Mutating a minibinder against acylphosphatase

The target was acylphosphatase from Synechococcales.

Target sequence: MAKRLERDGQPNRSLRIPAERWRFRIRGLVQGVGYRAGCCRRAQELGLAGWVRNCSDGSVEVQAEGDEQRLTELRVWCEGGPPGARVDSVDGSRVATTGADWFEIRPNHFQGGALTR

Starting binder sequence: MTPDQLADAVQDARILRRFARLVEAGEAEASRDDIEWARRQLAAFEELLAGSRELREEYADVLEDYRSGRRRLEAQ

Folding the sequences together gives this model.
Amino acid sequence: MAKRLERDGQPNRSLRIPAERWRFRIRGLVQGVGYRAGCCRRAQELGLAGWVRNCSDGSVEVQAEGDEQRLTELRVWCEGGPPGARVDSVDGSRVATTGADWFEIRPNHFQGGALTR
Amino acid sequence: MTPDQLADAVQDARILRRFARLVEAGEAEASRDDIEWARRQLAAFEELLAGSRELREEYADVLEDYRSGRRRLEAQ
């Protein structure tokens, strides 16, 4: 069995913390208060990848990928939100990682969506 | 009012405009929730600009995107 030749040099001594991907659904008074912009900035400060979007049912959805401790810090921020937000709940679950390498604000999720044939 | 609120509102207006164009073209369908969302976002943006003629003038094109988008979804 052929083994890929490793690059010369030592393994990266910065430990590789396994990436996880968490999904949050945030409900409350969370749209129109700067939630997405604040969330995106916090996630980027934490070095997380993923996205945040509004949903037309009034909720905000986040998926974030990275180190578990940083994901916990993002969740803490999401539970408070920016000034002016009222966060009633944050429902979280784990989802499969995607290998994302940046964090962005994604287009809103509309319930009707695109027509299918 | 904060810069984050404005950034979110501007982005929502753009997204609504694009969705409304798809609906008009028959390429998407707007649900009741989508139409109510558009109404809520327009009302919230009008409130955000309340009390400042300068802001209303500065963001007039964004406000029109909300109004036109809401109107287009309602016409379906």
């Amino acid at each position: 069995m052929a083994k890929r030749l490793e690059r010369d040099g030592q393994p990266n001594r910065s430990l590789r913390i396994p990436a996880e991907r968490w999904r949050f659904r945030i409900r409350g008074l969370v749209q129109g208060v700067g939630y997405r912009a604040g969330c995106c900035r916090r996630a980027q400060e934490l070095g997380l990848a993923g996205w945040v979007r509004n949903c037309s049912d009034g909720s905000v959805e986040v998926q974030a990928e990275g180190d578990e401790q940083r994901l916990t810090e993002l969740r803490v921020w999401c539970e408070g939100g920016p000034p002016g937000a009222r966060v009633d709940s944050v429902d979280g679950s784990r989802v499969a990682t995607t290998g994302a390498d940046w964090f962005e604000i994604r287009p809103n999720h509309f319930q009707g969506g695109a027509l299918t044939r | 009012m904060t810069p984050d609120q404005l950034a979110d509102a501007v982005q929502d207006a753009r997204i609504l405009r694009r969705f409304a164009r798809l609906v008009e073209a028959g390429e998407a369908e707007a649900s009741r929730d989508d139409i109510e969302w558009a109404r809520r976002q327009l009302a919230a943006f009008e409130e955000l600009l309340a009390g400042s003629r300068e802001l209303r003038e500065e963001y007039a094109d964004v406000l029109e995107d909300y109004r036109s988008g809401r109107r287009r979804l309602e016409a379906q």

All structures and effects on binding were computed predictions, not measurements.

Under p.Asp8Ser + p.Trp37His, predicted binding to the target was severely impaired relative to the starting design, which remained the incumbent, or best design so far. In the binder's first helix, Asp8 had formed a salt bridge with target Arg36 and hydrogen bonds to the backbone from Tyr35 to Ala37. In its second helix, Trp37 had hydrogen-bonded to target Gln31 and rested against Ser56, Asn108 and Phe110. The variant could not be placed reliably, so the lost charge, the smaller ring or both may have been responsible.

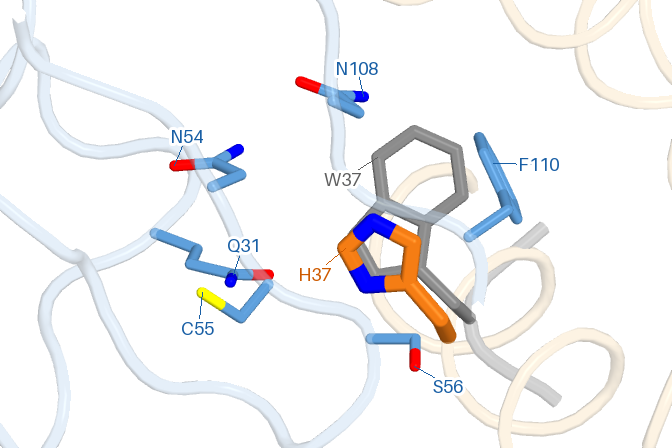
The p.Trp37His mutation near target Gln31, Ser56, Asn108 and Phe110, with the old side chain gray, the new one orange and target residues blue. Dashes in these pictures mark polar contacts in a single prediction; the text counts only contacts that most of the models share.

After p.Asp4Tyr, the binder was predicted to hold the target more loosely than the incumbent did. Binder Asp4, early in the first helix, had lain against target Gly34 and Ala37 and paired with Arg41. The new binding geometry was uncertain, but losing that salt bridge to a neutral ring was a plausible cause.

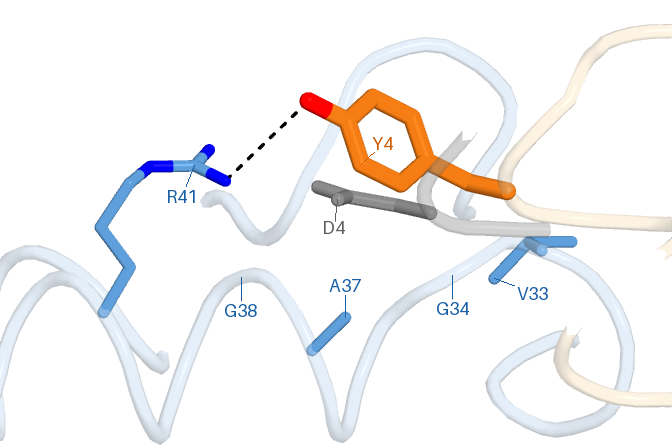
The p.Asp4Tyr mutation near target Gly34, Ala37 and Arg41.

Introduced into the incumbent, p.Asp8Glu produced a large gain in predicted binding and was carried forward. Glutamate offered the same charge on a side chain one carbon longer. It kept the salt bridge to target Arg36 and the existing backbone hydrogen bonds, and added one to Gly34. Backbone amides are good partners for a carboxylate, so the extra reach probably helped in this setting. Elsewhere, binder Phe19 gained contact with target Gly112 and Gly113.

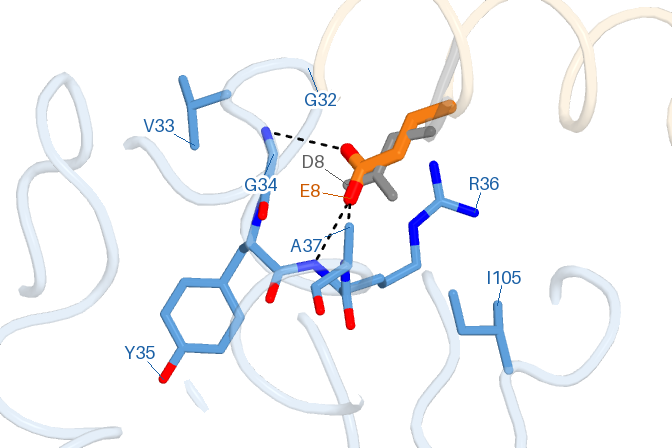
The p.Asp8Glu mutation beside the target stretch from Gly32 to Ala37.

Modelled binding of the target after p.Ile15Val + p.Asp34Glu deteriorated sharply, and the pair was dropped. Binder Ile15, in the first helix, had nestled against target Pro107, Asn108 and Phe110. Binder Asp34, in the second, had hydrogen-bonded to target Ser56 and the backbone of Gln111 and Gly112. Valine may have left a gap, or glutamate may have been too long for this loop, but there was no dependable structure to distinguish these possibilities.

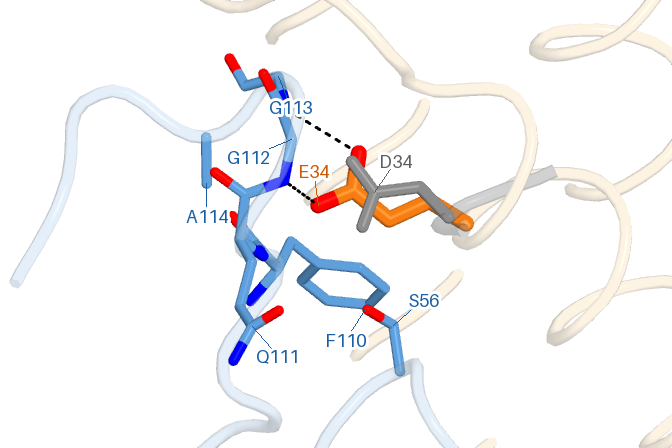
The p.Asp34Glu mutation near target Ser56, Phe110, Gln111 and Gly112.

Under p.Ala9Tyr + p.Asp33Glu, predicted binding was greatly improved, and both mutations joined the incumbent. Binder Ala9 had lacked a steady partner, whereas tyrosine lay against target Gly32, where the absence of a side chain can let a ring approach closely. Binder Asp33 had only grazed target Ser56 and Gln111; glutamate pressed against both and against Asp57, and hydrogen-bonded to Ser56. Meanwhile, the backbone bonds of binder Glu8 shifted toward target Gly32 and Val33. Either mutation could have supplied the gain.

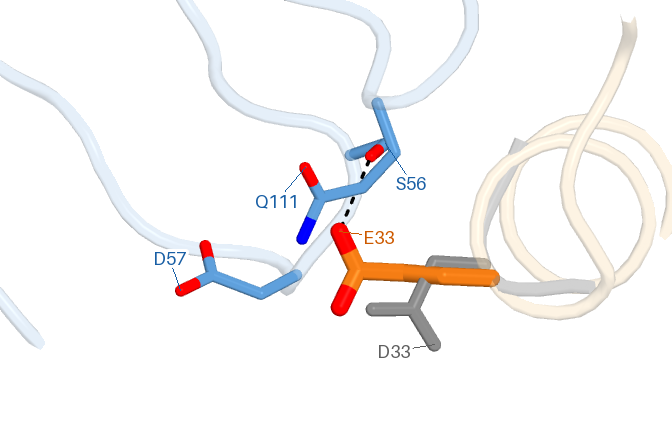
The p.Asp33Glu mutation near target Ser56, Asp57 and Gln111.

After p.Asp34Ser, the binder was expected to hold the target far more loosely than the incumbent did, so aspartate stayed. Serine lost the hydrogen bonds to target Ser56, Gln111 and Gly112 and only brushed the surface. Because this mutation came alone, it gave direct evidence for the importance of binder Asp34. A short hydroxyl apparently could not bridge the two target loops as the carboxylate had.

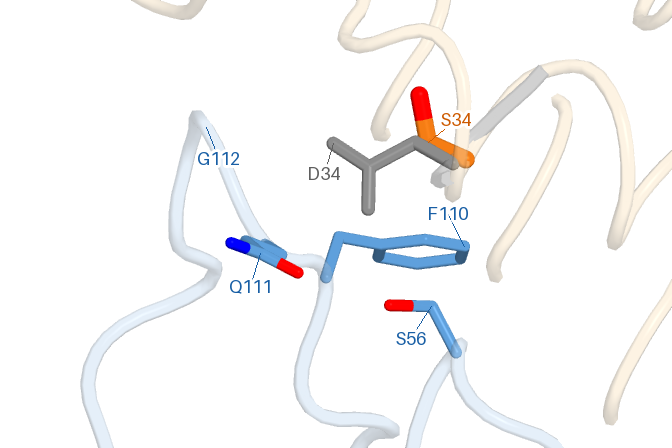
The p.Asp34Ser mutation with target Ser56, Phe110, Gln111 and Gly112.

Introduced into the incumbent, p.Glu8Asp + p.Ile15Met produced a gain in computed binding, and both were kept. Binder Asp8 retained the salt bridge to target Arg36 and the backbone bonds from Gly32 to Tyr35. Binder Met15 touched the same target residues as isoleucine had: Pro107, Asn108, Phe110 and Leu115. This variant undid an earlier favorable mutation, and the contacts did not settle why it gained. Flexible methionine may have fitted better, or aspartate may have become sufficient once binder Tyr9 and Glu33 were present.

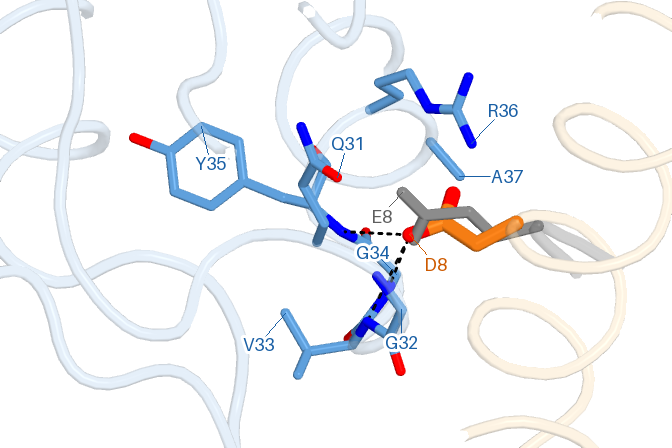
The p.Glu8Asp mutation beside the target stretch from Gln31 to Ala37.

Predicted binding after p.Asp8Leu + p.Phe19Ile deteriorated greatly, leaving the incumbent in place. Leucine could reproduce neither the salt bridge nor the side-chain hydrogen bonds of binder Asp8. Farther along the same helix, isoleucine removed a ring that had leaned on target Phe110 and Gly112. Either loss could have mattered, and the variant yielded no trustworthy arrangement to inspect.

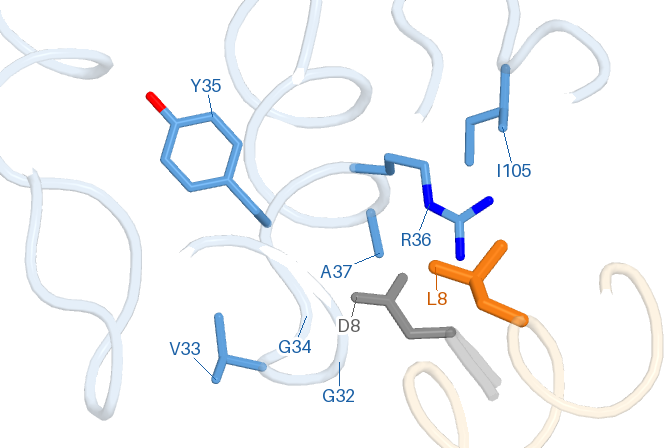
The p.Asp8Leu mutation near target Gly32 to Ala37 and Ile105.

Under p.Ser31Asp + p.Asp34Gly, modelled binding was strongly impaired, and neither mutation was retained. Position 31, in the binder loop before the second helix, still touched target Gln111. Glycine at binder position 34, however, lost the hydrogen bonds to target Ser56, Gln111 and Gly112, and binder Met15 came away from target Phe110. Given the earlier serine result, glycine was the likelier cause, and it may also have weakened the helix.

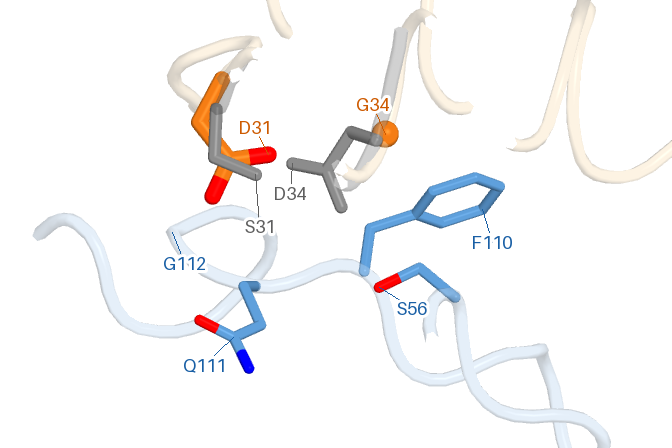
The p.Ser31Asp + p.Asp34Gly mutations near target Ser56, Phe110, Gln111 and Gly112.

After p.Gln11Glu, the binder was predicted to hold the target about as tightly as the incumbent did, and glutamine stayed. Both side chains reached from the first helix to lie against target Arg36. The added negative charge formed no salt bridge, which suggested that merely placing an acid near an arginine was not enough.

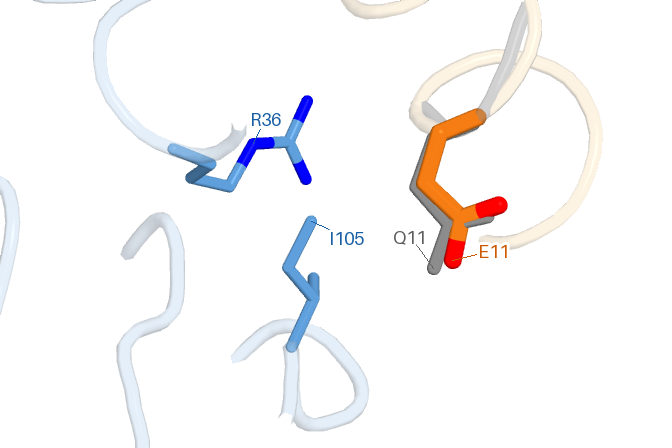
The p.Gln11Glu mutation with target Arg36 and Ile105.

Introduced into the incumbent, p.Asp8Tyr + p.Leu22Thr produced a large loss in predicted binding and was set aside. Tyrosine rested against target Gly34, Arg36 and Ala37, but the backbone hydrogen bonds and salt bridge were gone. At binder position 22, threonine gave up only glancing contacts with target Ala114 and Leu115. The loss therefore probably arose at binder position 8, where surface contact seemed a poor replacement for polar bonds.

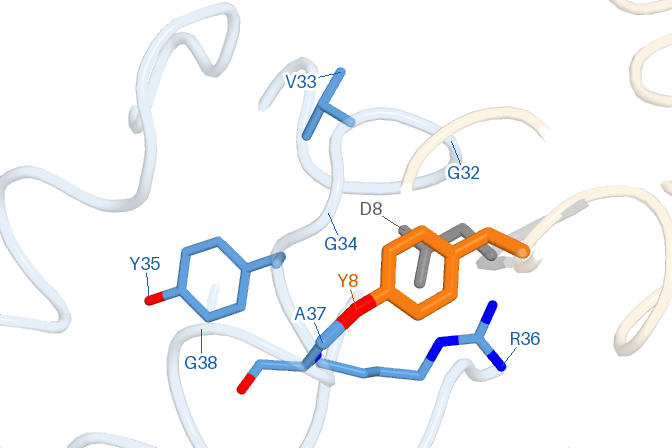
The p.Asp8Tyr mutation beside the target stretch from Gly32 to Gly38.

Computed binding after p.Gln11Asn + p.Glu29Leu remained comparable, and the incumbent was unchanged. The shorter binder Asn11 only skimmed target Arg36 and Asn108, while binder loop position 29 had marginal contact with target Gly112 whether charged or hydrophobic. Neither position appeared to contribute much.

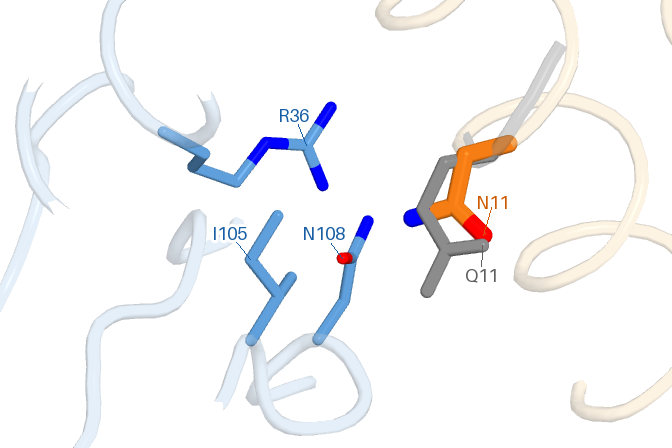
The p.Gln11Asn mutation with target Arg36, Ile105 and Asn108.

Under p.Ser31Ala + p.Asp34Lys, predicted binding was heavily impaired, and the pair was discarded. Alanine trimmed a binder side chain that had touched target Gln111, while lysine put a long, positive hydrogen-bond donor where a short acceptor had engaged the target backbone. That mismatch was a reasonable explanation, although the variant's placement was too uncertain to confirm it.

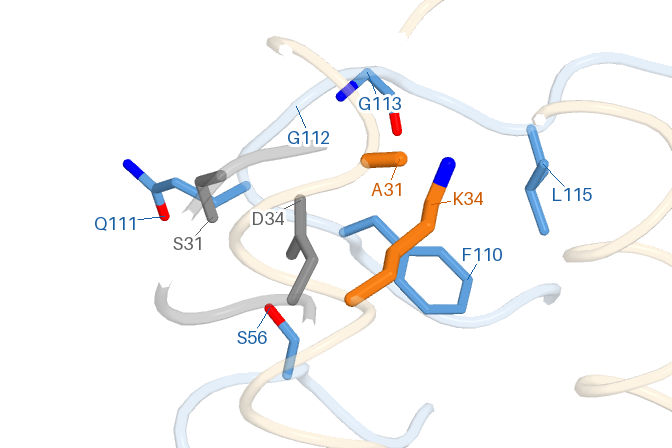
The p.Ser31Ala + p.Asp34Lys variant laid onto the earlier design's pose, near target Ser56 and Phe110 to Gly113.

After p.Asp12Ala, the binder was expected to hold the target much more loosely than the incumbent did, and the mutation was dropped. From the first helix, binder Asp12 had formed a salt bridge with target Arg36 and hydrogen bonds to Asn54 and Asn108, linking three separate stretches of the target chain. Alanine scarcely reached Asn108. New hydrogen bonds elsewhere, including one from binder Gln11 to target Arg36, apparently could not compensate.

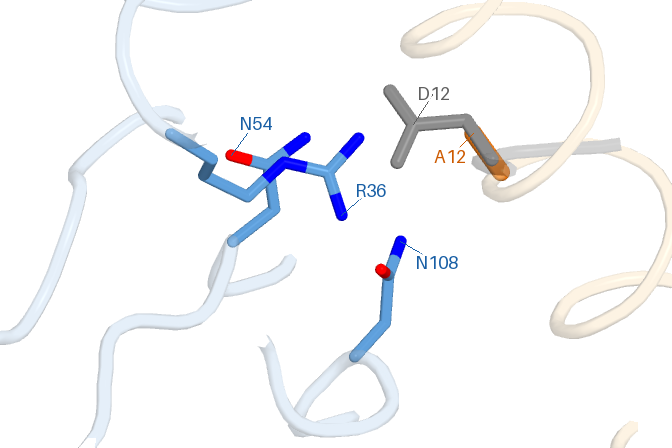
The p.Asp12Ala mutation with target Arg36, Asn54 and Asn108.

Introduced into the incumbent, p.Glu29Thr + p.Asp34Asn produced a steep loss in modelled binding and was not kept. Binder Thr29 made only faint contacts along target Gly112 to Thr116. Binder Asn34 still hydrogen-bonded to target Ser56 and the Gln111 backbone, but no longer to Gly112. Asparagine is nearly the same size as aspartate, so the result suggested a need for the charge or for both accepting oxygens, though threonine could have contributed.

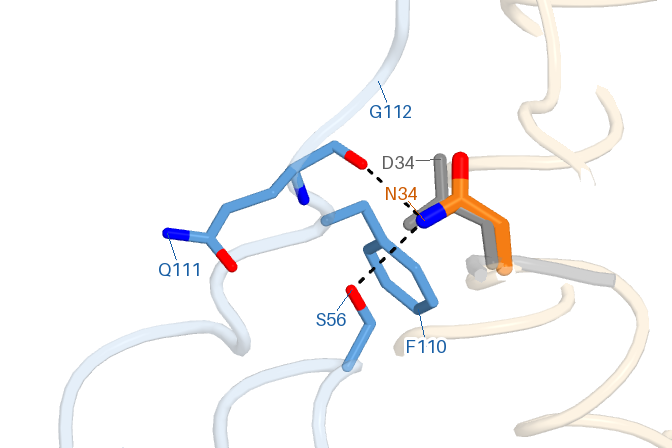
The p.Asp34Asn mutation with target Ser56, Phe110, Gln111 and Gly112.

Predicted binding after p.Arg40Pro deteriorated, and arginine stayed. Binder Arg40 had reached from the second helix to hydrogen-bond with the backbone of target Ser56. Proline made no lasting contact, and binder Glu33 also ceased to rest against that serine. The missing bond and proline's tendency to distort helices were both plausible causes.

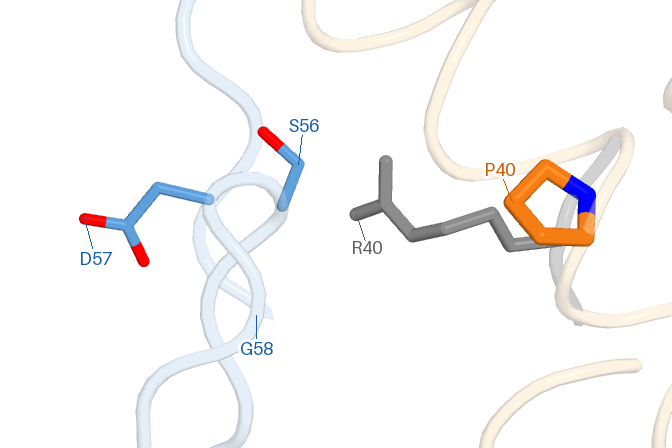
The p.Arg40Pro mutation near target Ser56, Asp57 and Gly58.

The best design overall carried p.Ala9Tyr + p.Ile15Met + p.Asp33Glu, with position 8 back at its original aspartate. It was predicted to bind far better than the starting design, and its interface was modelled with confidence.

Final binder sequence: MTPDQLADYVQDARMLRRFARLVEAGEAEASREDIEWARRQLAAFEELLAGSRELREEYADVLEDYRSGRRRLEAQ

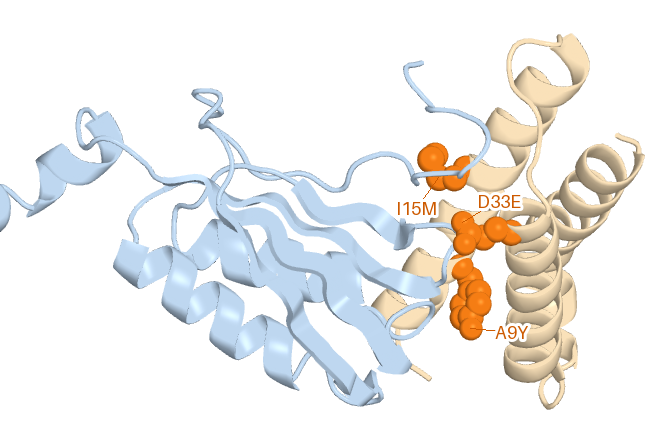
The whole final complex, with the target pale blue, the binder pale orange and side chains that differ from the start as orange spheres.

The predictions favored a binder anchored by acidic side chains. Binder position 8 needed a carboxylate facing target Arg36 and the neighboring backbone, with the choice between aspartate and glutamate possibly depending on the surrounding sequence. Binder Asp12 tied the same arginine to target Asn54 and Asn108. Binder Asp34 bridged target Ser56 and the backbone of Gln111 and Gly112, and every variant replacing it fared far worse, although only serine was tested alone. Binder Asp4 and Arg40 added support through target Arg41 and Ser56, respectively.

Around these anchors, the favored binder placed Tyr9 against target Gly32, Glu33 against target Ser56 and Asp57, and the hydrophobic Met15, Phe19 and Trp37 around target Phe110, although none of these was varied in isolation. Binder positions 11 and 29 appeared more tolerant. The predictions argued against replacing the anchoring acids with neutral or positive residues and against proline in the second helix, and more tentatively against shrinking the side chains around target Phe110.